# Editing a nanobody against an HxlR-type helix-turn-helix protein

A site that mixes acidic and basic side chains with aromatic rings poses a chemical problem: a binder must cover the nonpolar surfaces while replacing the water that it strips from polar groups. Here that site lay across strands, loops and a helix of a bacterial HTH hxlR-type domain-containing protein.

Target sequence: MGKNLPACPVETTLMLISDRWKVLIIRDLLDGTKRFGELKKSVGDISQKVLTANLRSMEECGLLTRKVFPEVPPRVEYTLTETGYSLKPVLDAMMEWGTAYKQKSSN

Starting nanobody: AVQLQASGGGFVQPGGSLRLSCAASGFTFSDYSMGWFRQAPGKEREFVSAIGDSGRFTYYADSVKGRFTISRDNSKNTVYLQMNSLRAEDTATYYCAANKGFTKIERLYDYWGQGTQVTVSS

Co-folded model of the target and the binder:
């Protein structure tokens, strides 16, 4: 994805978090730095290949940083940038709406 | 070469104020979150405050919340720490540090300044 952003701001946001995996990864990094294995466990039913691809895409978009520590096996950790962290209000709104929707659907 | 130059320390009475500055060079300052850490003699270095690369979000240690304010001026490549209502326990060497990730975690910070001494004493 180049530096040319859509005219519509909602579409711009969707470019960054359009699949459920990216949103769930941000959710799980809001409370701090996580290792790859911690994210795989907390995000849920996601393959290593899919998680790796999403984390790489998010790093390229400037939403998080990746650090490798020289251990055996290497420890890889992920931390949100401020830009990634700034999506918190969007996630909060999604959670509020989804909660209300689930209540309606359960009735 | 990356350089973080902290200044503004000194001697101050309890209840007084100081403003620390940290001037950065050798990297793109606006891409980095900035943090302040402090170390008193005989103690481990501890987190004080952090600010994101645009200044929109901040973290504070519980011990300084309400008394200290972190800020930054990206046009001057400088981060600040306004310290009000200073107490004896605030006596320490204060270090600024830089990292692209927005974090309180000391070991994740890539670049460190040499520090500036703050002494709070009657």
């Amino acid at each position: 994805m180049g530096k040319n952003l859509p005219a519509c701001p909602v579409e711009t946001t969707l470019m960054l978090i359009s699949d459920r995996w990216k949103v769930l990864i941000i959710r799980d990094l809001l409370d701090g730095t996580k290792r790859f294995g911690e994210l795989k466990k907390s995000v849920g039913d996601i393959s290593q290949k899919v998680l790796t691809a999403n984390l790489r895409s998010m790093e390229e978009c400037g939403l998080l940083t990746r650090k490798v520590f020289p251990e055996v096996p290497p420890r890889v950790e992920y931390t949100l940038t401020e830009t990634g962290y700034s999506l918190k209000p969007v996630l909060d709104a999604m959670m509020e709406w989804g909660t209300a929707y689930k209540q309606k659907s359960s009735n | 070469a990356v350089q973080l130059q902290a200044s503004g320390g000194g001697f101050v009475q309890p209840g007084g104020s100081l403003r620390l500055s940290c001037a950065a060079s050798g990297f793109t300052f606006s891409d980095y979150s900035m943090g302040w850490f402090r170390q008193a003699p005989g103690k481990e270095r501890e987190f004080v405050s952090a600010i994101g690369d645009s200044g929109r979000f901040t973290y504070y240690a519980d011990s300084v919340k309400g008394r200290f304010t972190i800020s930054r001026d990206n046009s001057k490549n400088t981060v600040y720490l306004q310290m009000n209502s200073l107490r004896a326990e605030d006596t320490a060497t204060y270090y600024c540090a830089a990292n692209k990730g927005f974090t309180k975690i000391e070991r994740l910070y890539d670049y460190w300044g040499q520090g500036t001494q703050v002494t709070v004493s009657s």

All structures and binding effects described here were computed, not measured. Residues are numbered sequentially along each chain, without an antibody numbering scheme.

At the start, the binder's CDR2 gathered hydrogen bonds around target E82, while CDR3 reached from target Y85 across to K67 and F69. Each variant was compared with the working design, meaning the best one so far.

## 1. G52A

G52A sharply decreased predicted affinity and was dropped. Binder G52, in CDR2, had only grazed target E82, yet with alanine no reliable binding pose emerged. The loop may need glycine's small size or backbone freedom.

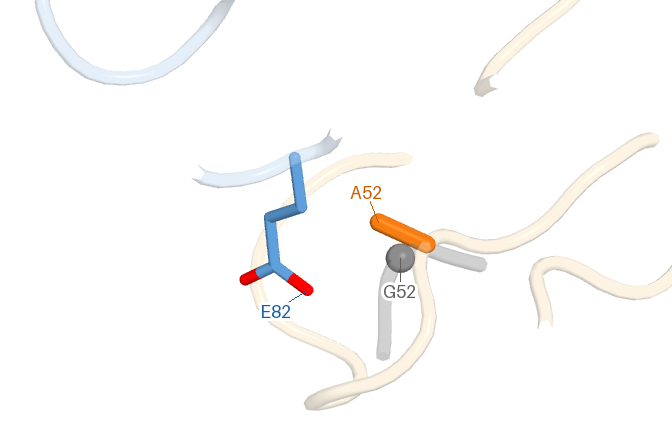
G52A beside target E82, with the old side chain gray, the new one orange and target residues blue. In every panel, a dashed line is a polar contact in that particular model; only those that persist from model to model count as bonds in the text.

## 2. G52S and R107M

G52S with R107M greatly underperformed in silico and was discarded. The complex became uncertain. Methionine could not keep the salt bridge from CDR3's R107 to target E77, although losing the glycine might have been enough.

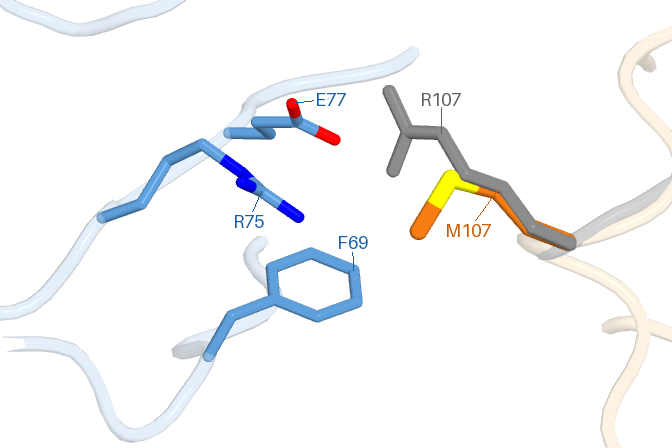
R107M laid onto the earlier pose, with target F69, R75 and E77.

## 3. D53L and L108S

Predicted affinity decreased with D53L and L108S, so neither was kept. Binder L53 retained the backbone hydrogen bond to target E82 and added packing there. In CDR3, S108 still bonded to target K67 but lost leucine's contacts with target T33 and F69. That loss may have outweighed new packing by binder T103 on target T79 and binder R107 on target F69.

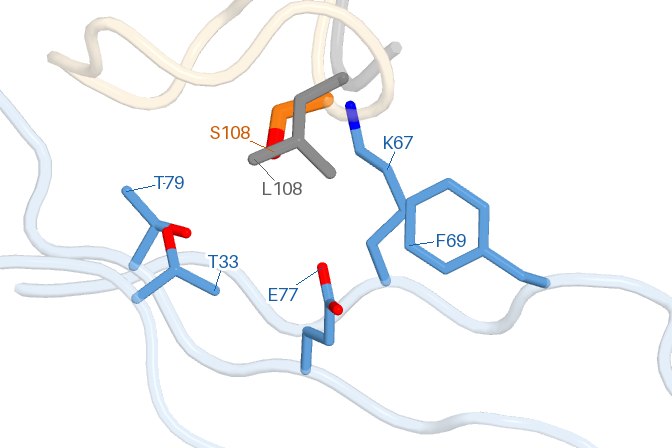
L108S with target T33, K67, F69, E77 and T79.

## 4. F102P

F102P caused a large decrease in predicted affinity and was rejected. CDR3's F102 had rested against target T81, E82 and Y85, sharing a main-chain hydrogen bond with target L80. Proline lacks both the aromatic ring and a backbone NH, which may explain why no convincing pose remained.

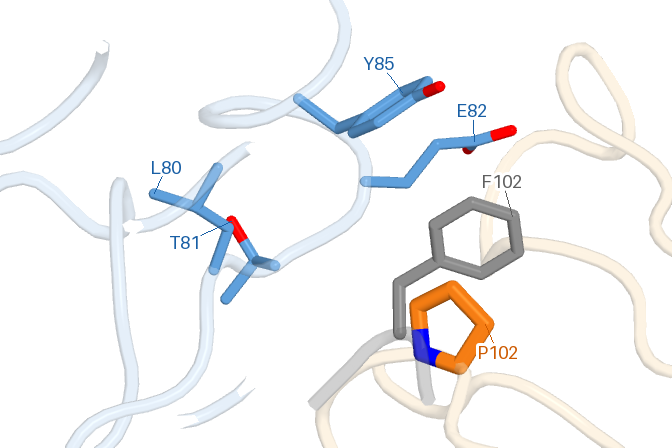
F102P laid onto the earlier pose, with target L80, T81, E82 and Y85.

## 5. G101S and D110E

The CDR3 pair G101S and D110E underperformed badly in silico and was set aside. Binder G101 had skimmed target T65, T79 and L80, while binder D110 formed a salt bridge with target K67. Crowding by serine or glutamate's longer reach could explain the unresolved pose.

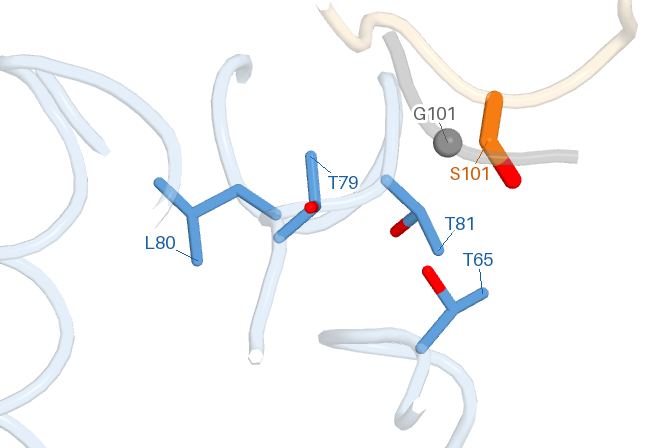
G101S with target T65, T79, L80 and T81.

## 6. R56L

R56L decreased predicted affinity, so arginine stayed. This CDR2 position kept its backbone hydrogen bond to target E82, but binder F102 stopped packing against that glutamate, suggesting an indirect effect.

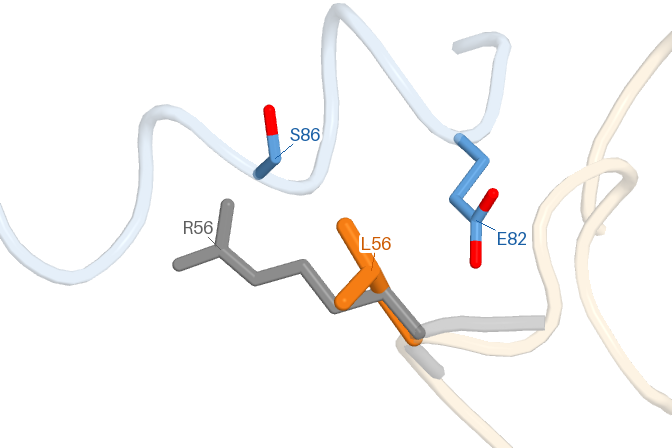
R56L with target E82 and S86.

## 7. D53R and T103Y

With D53R and T103Y, predicted affinity fell steeply, and the working design stood. Arginine might seem a better neighbour for target E82 than aspartate, but no dependable pose was found. Binder T103 had only brushed target T33 and T79, and either larger replacement may have been hard to accommodate.

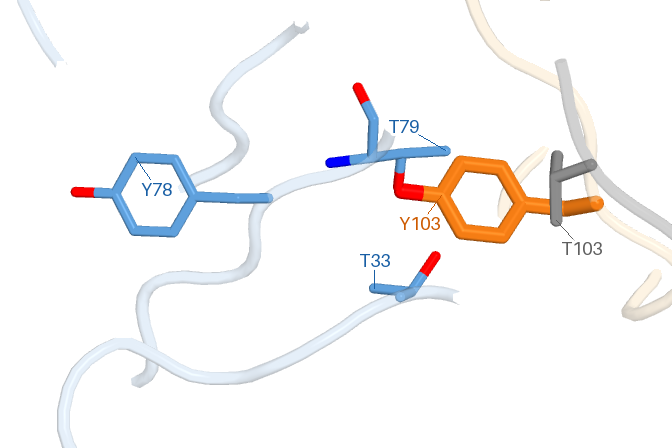
T103Y laid onto the earlier pose, with target T33, Y78 and T79.

## 8. F102L

F102L underperformed by a wide margin in silico and was dropped. Leucine preserved hydrophobicity and the backbone NH, yet the pose became uncertain. The surface around target T81, E82 and Y85 apparently favored phenylalanine's particular shape.

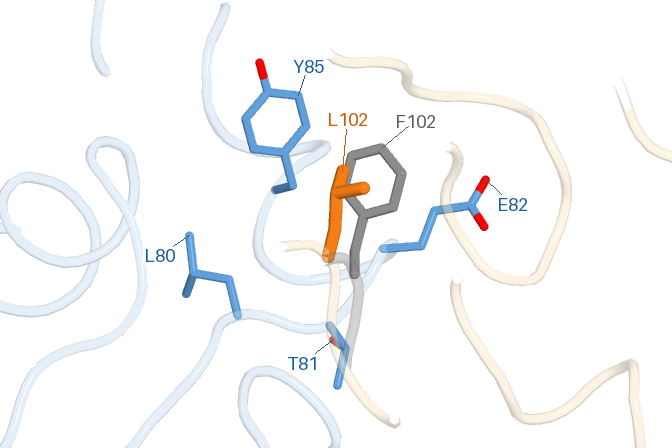
F102L with target L80, T81, E82 and Y85.

## 9. F57Q and F102Y

Combining F57Q with F102Y greatly decreased predicted affinity, and both were discarded. Glutamine removed the CDR2 ring that had lain against target E82, Y85 and S86, while tyrosine added a hydroxyl near the same helix. Either gain in polarity could have cost the complex its defined pose.

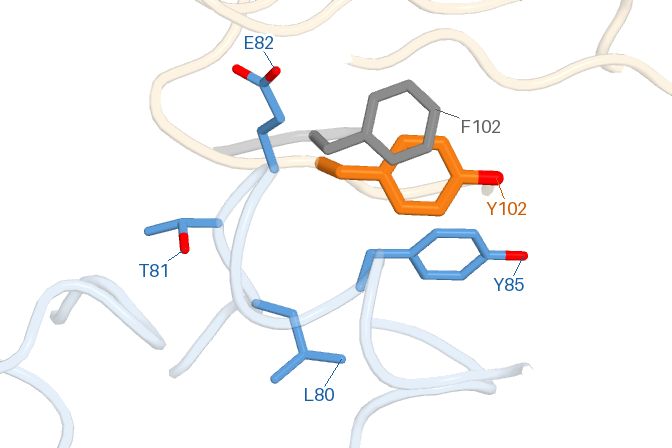
F102Y with target L80, T81, E82 and Y85.

## 10. Y59F and R107Y

Y59F with R107Y increased predicted affinity and became the working design. In CDR2, F59 packed against target Y85, which tyrosine had scarcely reached. Binder Y107 exchanged the salt bridge to target E77 for a hydrogen bond, packed against target F69 and E77, and removed a positive charge near target R75. Both edits plausibly helped, but their shares were not separated.

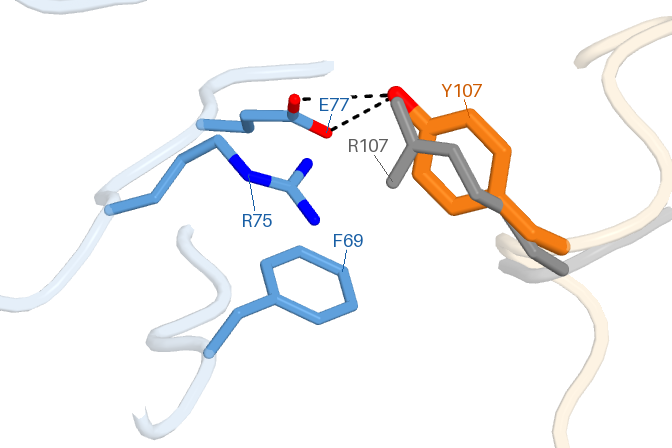
R107Y with target F69, R75 and E77.

## 11. G55N

G55N fell far below the new working design in predicted affinity and was not kept. CDR2's G55 had lightly touched target E82, and asparagine made no lasting target contact. So small a contact change does not explain the result, though altered loop geometry might.

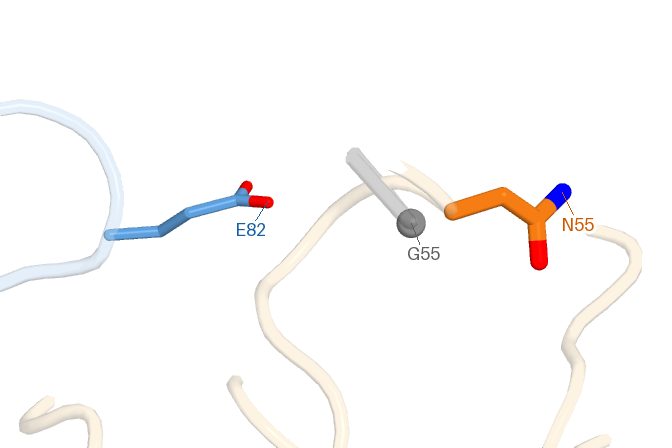
G55N with target E82.

## 12. F102N and D110Y

F102N plus D110Y severely underperformed in silico and was rejected. The pair removed both the ring against target Y85 and the charge paired with target K67, and the binder could no longer be placed reliably.

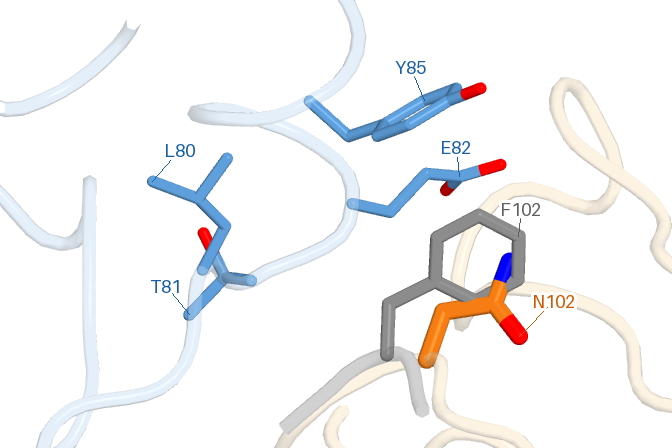
F102N laid onto the earlier pose, with target L80, T81, E82 and Y85.

## 13. Y107R and L108F

Y107R and L108F together decreased predicted affinity, leaving the working design unchanged. Binder F108 spread across target T33, K67, F69, E77, Y78 and T79, and binder I105 gained contact with target T33. However, target K67 lost its hydrogen bonds to binder positions 99 and 108. Binder R107 regained the salt bridge to target E77, along with the like-charged neighbour R75. Broader packing apparently did not repay these polar costs.

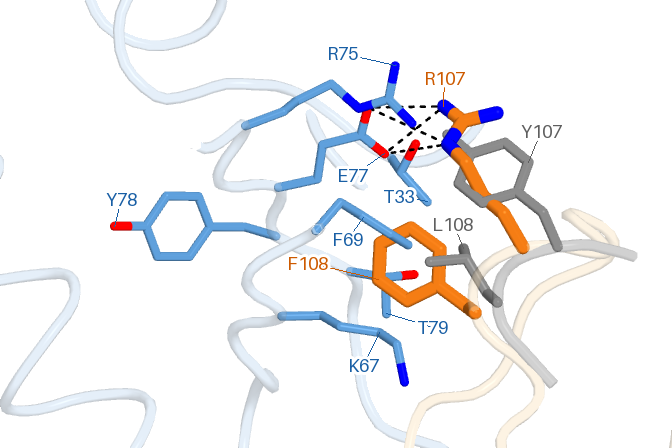
L108F and Y107R with target T33, K67, F69, R75, E77, Y78 and T79.

## 14. D53R and L108D

A large decrease in predicted affinity followed D53R and L108D, so neither was retained. No credible pose emerged. Aspartate put a charge where leucine had covered target T33 and F69, probably a poor exchange, though the arginine may also have contributed.

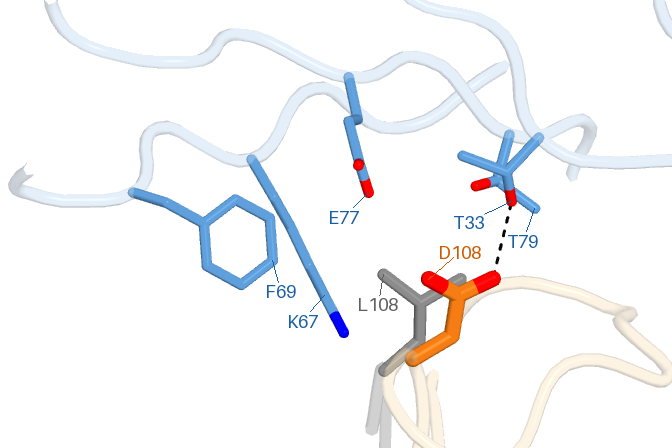
L108D with target T33, K67, F69, E77 and T79.

## 15. F102I and L108Y

F102I with L108Y underperformed heavily in silico and was dropped. Branched isoleucine replaced the ring beside target Y85, and a larger, more polar residue replaced the leucine beside target F69. With the pose uncertain, neither change could be singled out.

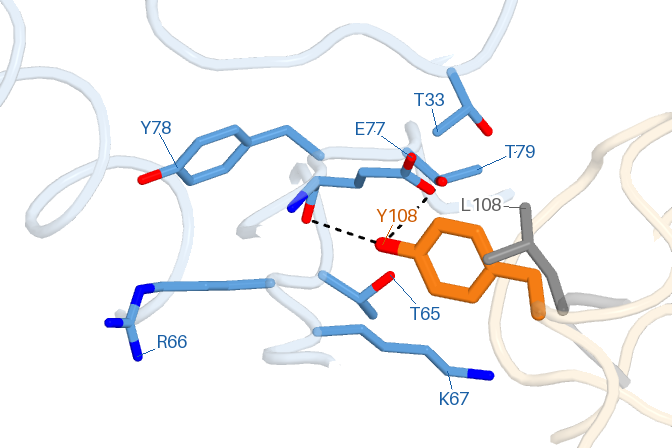
L108Y with target T33, T65, R66, K67, E77, Y78 and T79.

## 16. G52H and F102Q

Predicted affinity decreased sharply with G52H and F102Q, and both were discarded. The lack of a settled pose was consistent with earlier single edits at these binder positions, both near target E82.

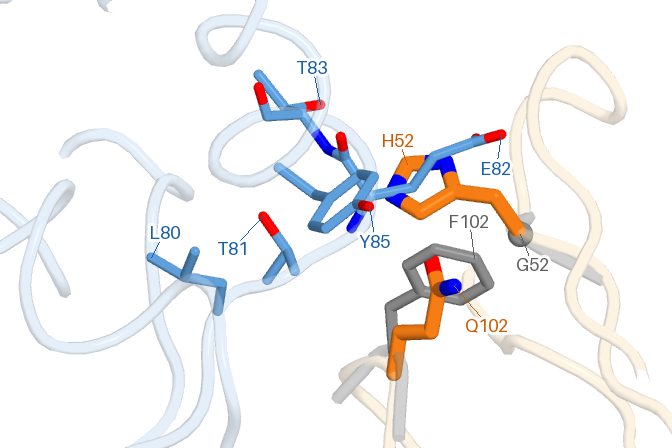
F102Q and G52H laid onto the earlier pose, with target L80, T81, E82, T83 and Y85.

## 17. F102W

F102W greatly underperformed in silico, so phenylalanine stayed. Tryptophan kept the main-chain bond to target L80 and the packing against target T81, E82 and Y85, but binder F59 lost its contact with that tyrosine. The larger ring may have disturbed its neighbour, although the contacts only partly explain so large a drop.

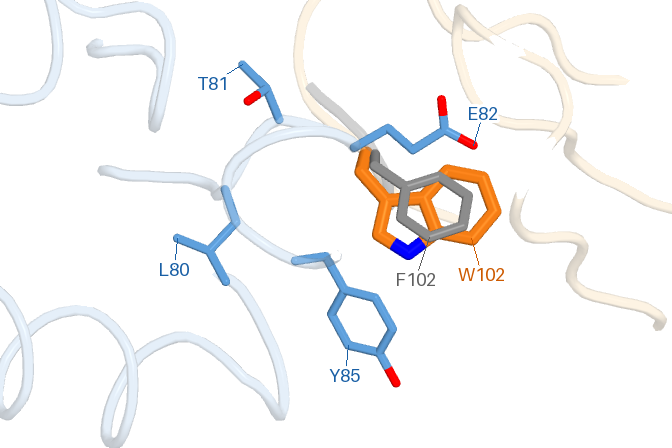
F102W with target L80, T81, E82 and Y85.

## 18. N99D

N99D outperformed the working design in silico and was carried forward. In CDR3, a hydrogen bond to target K67 became a salt bridge, joining the one from binder D110, and binder I105 gained packing against target T33. Aspartate probably suited the lysine by adding opposite charge with little change in shape.

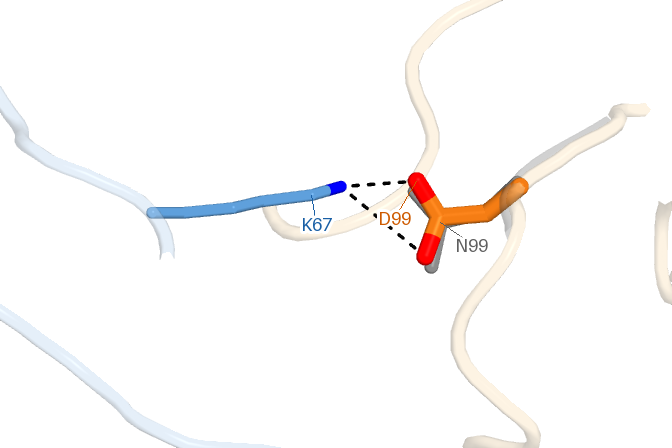
N99D with target K67.

## The final design and what the target wants

The best design carried Y59F, N99D and R107Y. It far outperformed the starting nanobody in silico, and its interface was confidently predicted.

Final sequence: AVQLQASGGGFVQPGGSLRLSCAASGFTFSDYSMGWFRQAPGKEREFVSAIGDSGRFTFYADSVKGRFTISRDNSKNTVYLQMNSLRAEDTATYYCAADKGFTKIEYLYDYWGQGTQVTVSS

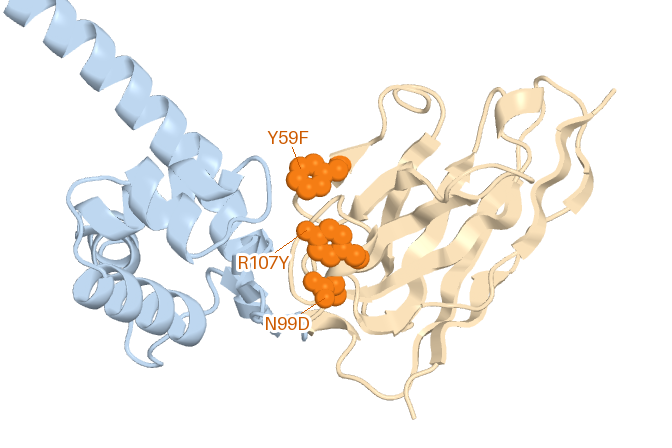
The final complex, with the target pale blue, the binder pale orange and side chains that differ from the start as orange spheres.

At the target's helix, the predictions favored phenylalanines at binder positions 57, 59 and 102 around target Y85, with CDR2 hydrogen bonds to target E82 and a main-chain bond to target L80. The evidence was strongest for binder F102, where proline, leucine and tryptophan each sharply lowered predicted affinity on their own.

Along the strands, the predictions favored aspartates at binder positions 99 and 110 for target K67, a tyrosine at binder 107 for target F69 and E77, and a leucine at binder 108 over target T33 and F69. Of these, only D99 was isolated by a single edit.

The predictions argued against replacing binder G52 or G55, despite their faint contacts, and against leucine at binder 56. They also suggested avoiding extra bulk that comes at the expense of existing hydrogen bonds or neighbouring aromatic packing.